A lysine on one strand of CcmA, a cell shape determination protein from Bacteroidales, offers a binder two things at once: a charged tip to pair with and a long hydrocarbon stem to lean against. Beside it, valines and leucines form a nonpolar patch.

Target sequence: MFFRKKKKVRYESDEEVQVDAFINLPTKTTITGDLRAERAVRVDCDFKGNIVTTERVVISREGRVEGNVKCSSALISGRVRGNIVALEALTLQVPAHIKGNILTKNIYIEPGVVIDGVYKIIEDKSYIVSRDKKNY

Starting nanobody: QVQLVESGGGLVQAGGSLRLSCAASGSITDMDNVGWYRQAPGKQRELVAAIYMFDVPEYADSVKGRFTISRDNAKNTVYLQMNSLKPGDTAVYYCNLERFGPGGLDDYWGQGTQVTVSS

The two are predicted to dock like this:
């Protein structure tokens, strides 16, 4: 189970420094629309639209995305109906179910994951500078 | 079945510019991978520039800052703007379309256009 602190406290009032780099989209929620961010995103909800971030995406077993995902890396245990671009790495864990195509540099697929689509692995030697932060 | 036709090649002096065009016989979408490859005599075909699915760009190190790939999906056309050309850029340039299909990746290649850069 992924754990994350939900509140940010001032450094002076708390001996523990909280760094919140996540956008948390919680359970029992339906979101329609596109998300563009420069922060990591955790999806526990039903999301309809595209998710584009320069950082990490986590789609939990409760998460369901109907649309395309573009990110630096992703950990997916939920469902995606759409295409996934995880520029550096994609980890798929059971009970993930992907219906769509995948572009990534590295892929790990736990036995029992379902992929209804095709994946392409980007060759390492040519994948630098052209991934300028502005280009996603 | 998609046919690709390259144009815009030719002879140019070092330091000059060329713009290659690749016309596709069918639709190109943002979910297609498009690219330019080149092959010089006695060498293997190498990637020059690509735009992968969902607008992920890639350039060979040797052309970064000098070449720009773009696409115009409304015109079903892929471009390569080549600036500051060097004799080492001399090659046949091929347009590539790679499409995700039910049975895997479908690959389409043009017949190539010659680029010759003189000193």
């Amino acid at each position: 189970m992924f754990f994350r602190k939900k509140k940010k406290v001032r450094y002076e009032s708390d001996e523990e420094v909280q760094v919140d780099a996540f956008i948390n989209l919680p359970t029992k929620t339906t979101i329609t629309g596109d998300l563009r961010a420069e922060r990591a995103v955790r999806v526990d909800c039903d999301f309809k639209g595209n998710i584009v971030t320069t950082e990490r995406v986590v789609i939990s077993r409760e998460g369901r995305v109907e649309g395309n995902v573009k990110c630096s890396s992703a950990l997916i245990s939920g469902r995606v109906r759409g295409n996934i671009v995880a520029l550096e790495a994609l980890t798929l864990q059971v009970p993930a179910h992907i219906k769509g195509n995948i572009l990534t540099k590295n892929i790990y697929i736990e036995p029992g994951v379902v992929i209804d689509g095709v994946y392409k692995i980007i060759e390492d030697k040519s994948y630098i500078v052209s991934r300028d932060k502005k280009n996603y | 079945q998609v046919q690709l036709v390259e144009s815009g090649g030719g002879l140019v002096q070092a330091g000059g510019s060329l713009r290659l065009s690749c016309a596709a016989s069918g639709s190109i979408t943002d979910m297609d991978n498009v690219g330019w490859y080149r092959q010089a005599p006695g060498k293997q075909r190498e990637l020059v520039a690509a735009i992968y699915m969902f607008d992920v760009p890639e350039y060979a190190d040797s052309v970064k800052g000098r070449f720009t790939i773009s696409r115009d999906n409304a015109k079903n056309t892929v471009y390569l703007q080549m600036n500051s050309l060097k004799p080492g850029d001399t090659a046949v340039y091929y347009c590539n379309l790679e499409r995700f299909g039910p049975g895997g990746l479908d690959d389409y290649w043009g017949q190539g256009t010659q680029v010759t850069v003189s000193s």

All structures and outcomes here are predictions, with no binding measurements behind them. Numbering runs sequentially along each chain and follows no antibody scheme.

The lysine is target K120. At the start, the binder's CDR3 forms a salt bridge to it through E98 and flanks it with F100 and L105. In CDR2, Y52, M53, F54 and V56 together cover target V85, L87 and L103, while M31 in CDR1 touches target N83.

## Round 1: Positions 54, 55 and 59

F54M+D55Y+Y59W, all in CDR2, is predicted to be damaging. Beforehand, F54 lies against a surface including target V69 and V85, both F54 and D55 make backbone hydrogen bonds with target K70, and Y59 has no stable partner. The variant cannot be placed reliably, so its contacts offer no explanation, and the starting nanobody remains the working design.

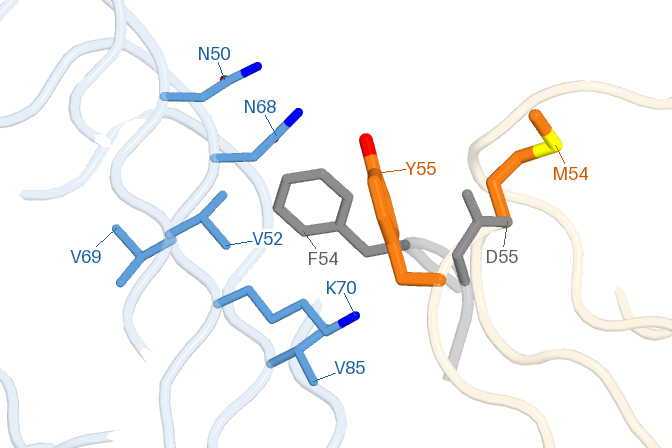
F54M+D55Y is overlaid on the earlier pose near target N68, K70 and V85, with old side chains gray, new ones orange and target residues blue. Dashes in these pictures mark polar contacts in a single prediction; only those that persist from model to model count as bonds in the text.

## Round 2: Positions 57 and 58

P57L+E58N comes out ahead in the prediction. Neither old CDR2 residue engages the target much. Now the pose shifts: L57 pairs its backbone with target V129, while N58 hydrogen-bonds to target S126 and rests against target I128. Binder Y59 gains backbone pairing with target Y127, which framework K64 also touches.

Leucine has the backbone NH that proline lacks, which may help CDR2 align with this target segment like a neighbouring strand. The two effects cannot be separated, and both substitutions enter the working design.

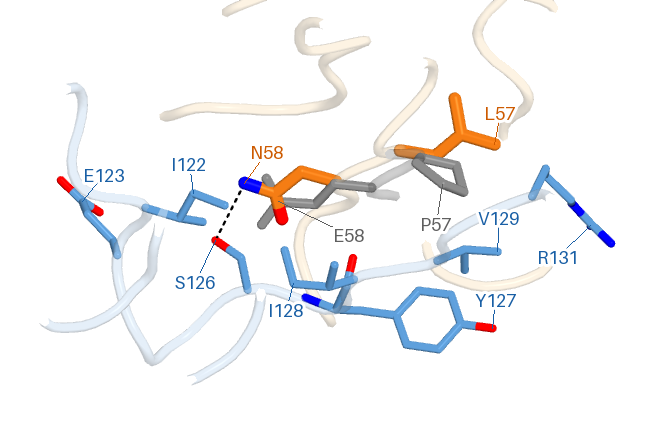
P57L+E58N is shown beside target S126, Y127, I128 and V129.

## Round 3: Position 100

With F100W, the nanobody is more likely to bind, by the model. Both CDR3 rings contact target N101, V118 and K120, so the larger indole probably covers the same surface more fully. W100 is carried forward.

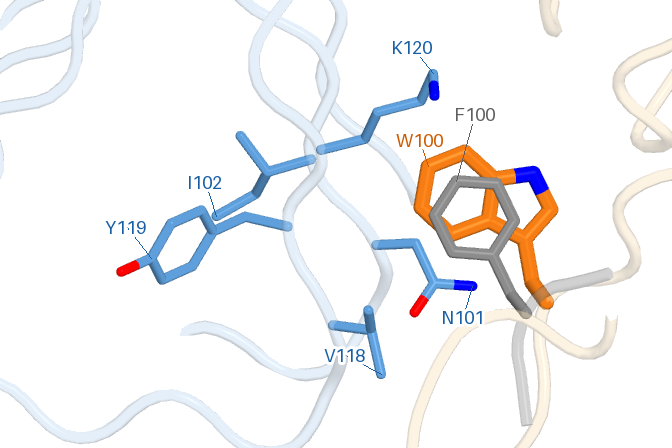
F100W is shown with target N101, V118 and K120.

## Round 4: Position 52

Y52F is predicted to be severely damaging. Without its hydroxyl, this CDR2 ring keeps target L103 and K120 but loses target I122. Other contacts rearrange, with binder M31 and F54 leaving target N83 and binder L105 leaving the lysine. The hydroxyl may help seat the whole interface, and Y52 stays.

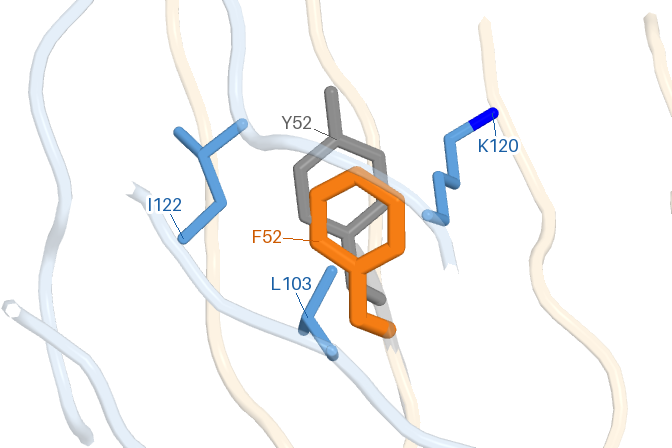
Y52F appears beside target L103, K120 and I122.

## Round 5: Positions 55 and 105

D55N+L105K falls far behind in the prediction and is discarded. In the working design, D55 forms a salt bridge with target R131, and L105 leans on target K120. No dependable pose emerges for the variant. Placing a positive charge near the target lysine could be costly, although the loss of the acid is not tested separately here.

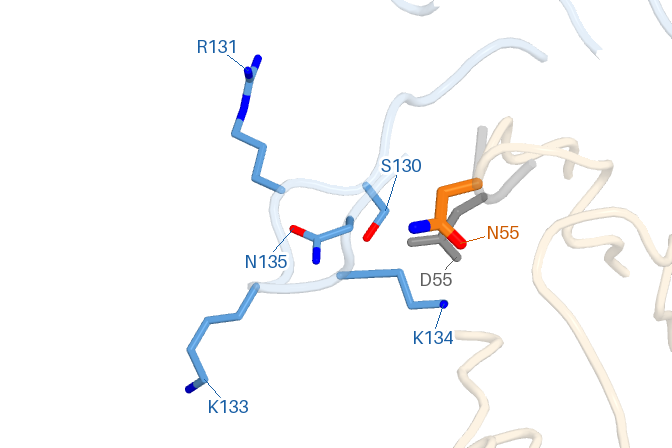
D55N is drawn near target R131, K133 and K134.

## Round 6: Positions 98 and 100

E98Y+W100S makes binding much less likely, by the model. The pair removes both the acid that pairs with target K120 and the ring spanning target N101, V118 and K120. CDR3 plausibly loses its hold on the lysine, but the new pose is too uncertain to confirm this. Neither substitution is kept.

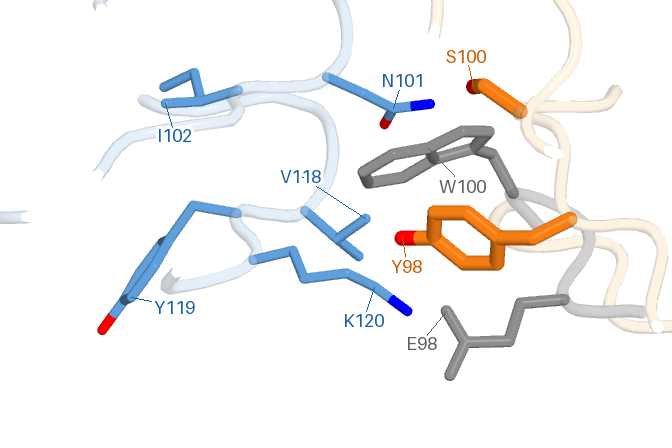
E98Y+W100S is shown with target N101, V118 and K120.

## Round 7: Positions 56 and 105

V56Y+L105Q is predicted to be strongly damaging and is dropped. V56 ordinarily nestles against target L87 and L103, where tyrosine may be too bulky, while glutamine puts a polar group in place of the leucine beside target K120. Either could matter, and there is no trustworthy pose to distinguish them.

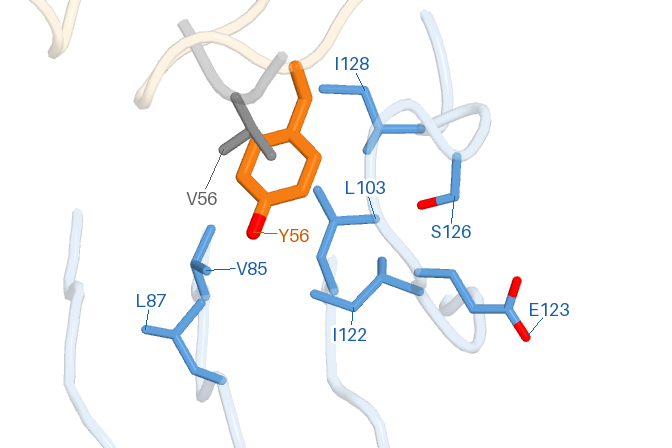
V56Y appears among target V85, L87, L103 and I128.

## Round 8: Position 32

D32N, in CDR1, comes out far behind in the prediction. Neither residue makes a lasting target contact, so local contacts do not explain the result. Among other rearrangements, binder W100 loses target K120, suggesting an indirect effect, perhaps through loop shape. D32 is retained.

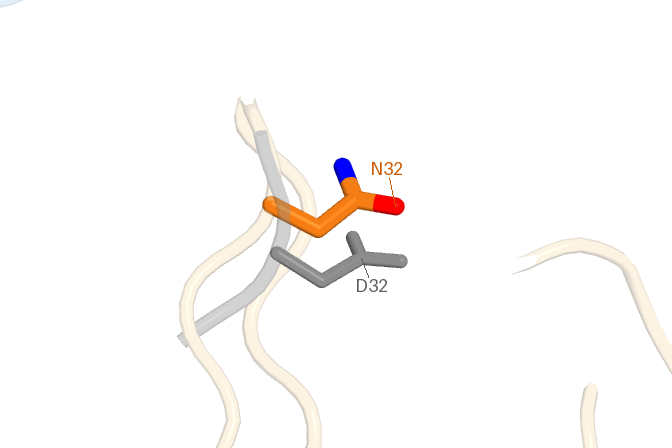
D32N is shown with no target residue near enough to draw.

## Round 9: Position 55

D55Q is predicted to be tolerated, leaving the outlook about the same. Glutamine gives up the salt bridge with target R131 and only grazes target V129 and N135. That charge pair therefore seems dispensable, which casts suspicion on L105K in round 5. With nothing gained, the working design keeps D55.

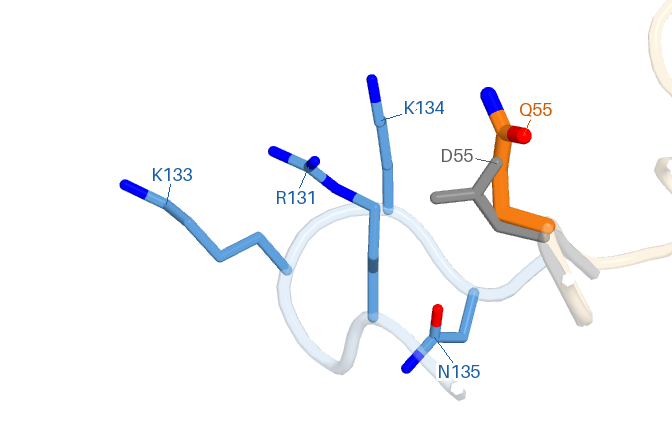
D55Q is drawn beside target R131 and N135.

## Round 10: Positions 58, 59 and 102

The model rates N58A+Y59S+P102I much less likely to bind. The shortened CDR2 residues lose the hydrogen bond to target S126 and the backbone pairing with target Y127. In CDR3, I102 finds target K99, whereas proline only brushed target V118. That gain apparently cannot offset the losses, and the set is rejected.

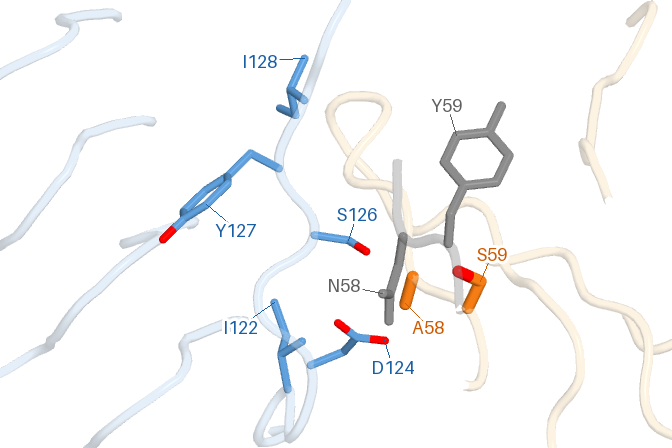
N58A+Y59S is shown along target S126, Y127 and I128.

## Round 11: Position 105

L105Y is predicted to be highly damaging. Leucine touches target K120, but tyrosine finds no steady partner, and binder F54 also loses its backbone hydrogen bond with target K70. A moderately sized aliphatic side chain seems to suit this place better than a ring, so L105 stays.

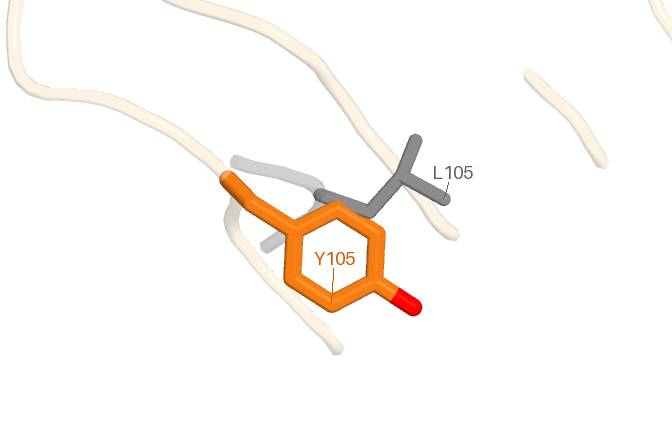
L105Y is shown with the old binder overlaid on the new pose and no target residue close enough to draw.

## Round 12: Positions 57, 58 and 59

L57N+N58G+Y59I comes out behind in the prediction and is set aside. Backbone pairing with target V129 and Y127 disappears, along with the hydrogen bond to target S126. The new residues still have the necessary backbone groups, so the old side chains probably help hold those groups in register.

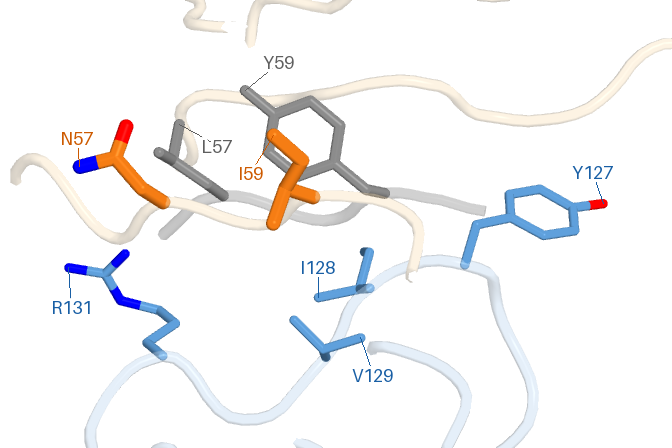
L57N+Y59I appears beside target Y127, V129 and R131.

## Round 13: Positions 54, 56 and 58

For F54L+V56P+N58Y, the predicted damage is large. L54 keeps target N68 and V85 but covers less surface than the ring, P56 trades target L103 for I128, and Y58 touches target S126 without hydrogen-bonding to it. Proline may also strain the CDR2 backbone. No single substitution can be blamed, and none is adopted.

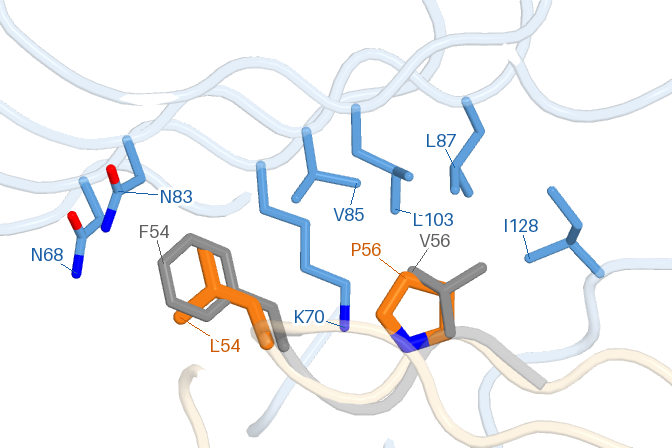
F54L+V56P is drawn with target N68, V85, L87, L103 and I128.

## Round 14: Positions 57, 58 and 105

L57A+N58Y+L105D leaves the nanobody far less likely to bind, by the model. In a shifted pose, A57 loses the pairing with target V129, Y58 lacks the hydrogen bond to target S126, and D105 leaves target K120. An acid introduced near a lysine thus need not form a salt bridge. The working design stands.

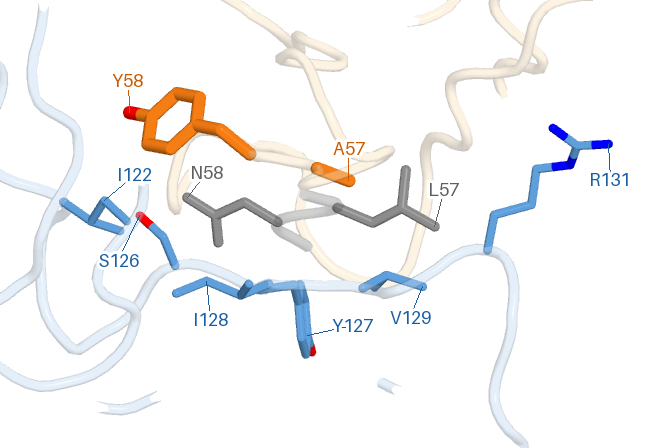
L57A+N58Y is shown near target S126, I128 and V129.

## Round 15: Positions 52, 53 and 54

Y52G+M53Q+F54D ends up far behind in the prediction and is discarded. The original residues cover the patch around target V85 and L103, with M53 reaching both. The variant has no reliable placement, but glycine, an amide and an acid would be expected to cover this nonpolar surface poorly.

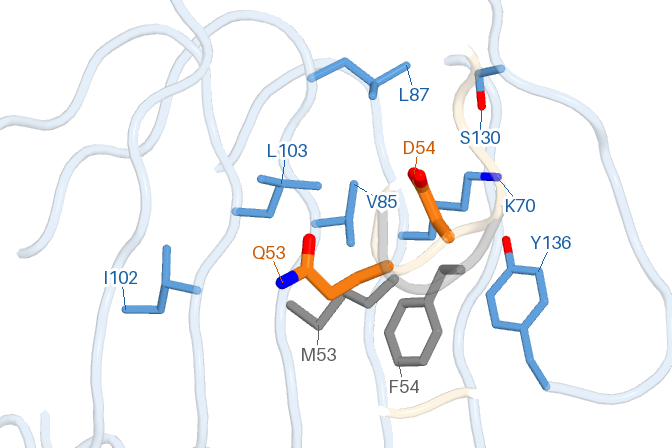
M53Q+F54D is overlaid on the earlier pose near target K70, V85 and L103.

## Round 16: Positions 31, 54 and 101

M31A+F54L+G101R is predicted to be advantageous. A31 gives up target N83, and R101, like the glycine before it, only skims target V118. L54 keeps target N68 and V85 and the backbone hydrogen bond with target K70. Nearby, binder D55 gains backbone pairing with target R131, and binder V56 reaches target V85.

CDR2 may be settling more closely, though the credit cannot be assigned to any one substitution. F54L also appeared in round 13, so its effect has to be judged in context. All three substitutions are kept.

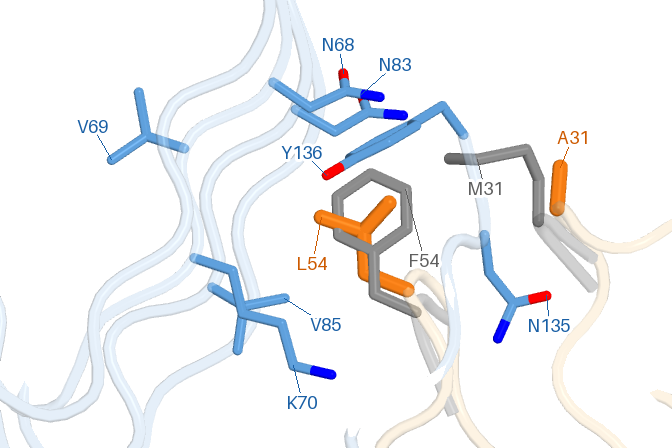
M31A+F54L appears with target N68, K70, N83 and V85.

## What the target wants

The best design overall carries M31A+F54L+P57L+E58N+F100W+G101R and comes out far ahead of the start in the prediction, with a confidently modelled interface.

Final sequence: QVQLVESGGGLVQAGGSLRLSCAASGSITDADNVGWYRQAPGKQRELVAAIYMLDVLNYADSVKGRFTISRDNAKNTVYLQMNSLKPGDTAVYYCNLERWRPGGLDDYWGQGTQVTVSS

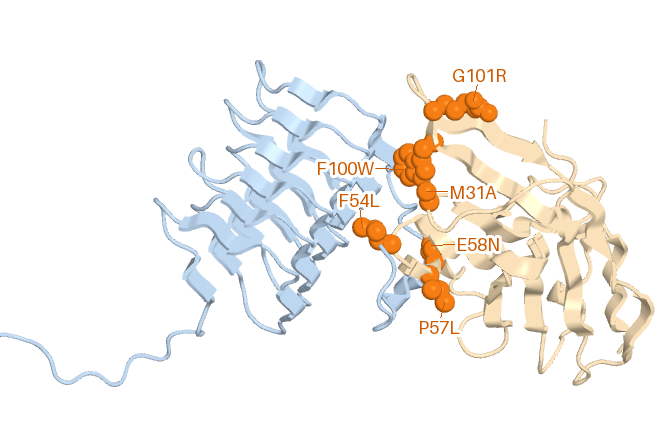
The whole final complex shows the target in pale blue, the binder in pale orange and the side chains that differ from the start as orange spheres.

The predictions favor a binder whose CDR2 covers target V85, L87 and L103 with nonpolar side chains: M53, L54 and a compact V56, beside a Y52 that keeps its hydroxyl. They also favor backbone pairing with target Y127, V129 and R131, supported by binder L57, a hydrogen-bonding N58 and an aromatic Y59. Around target K120, they prefer an acid at binder position 98, tryptophan at 100 and leucine at 105.

The charge at binder position 55 appears negotiable. The predictions argue against making the CDR2 core polar, trimming the side chains at 57 to 59, replacing L105, or treating D32 as free to change merely because it makes no steady contact with the target.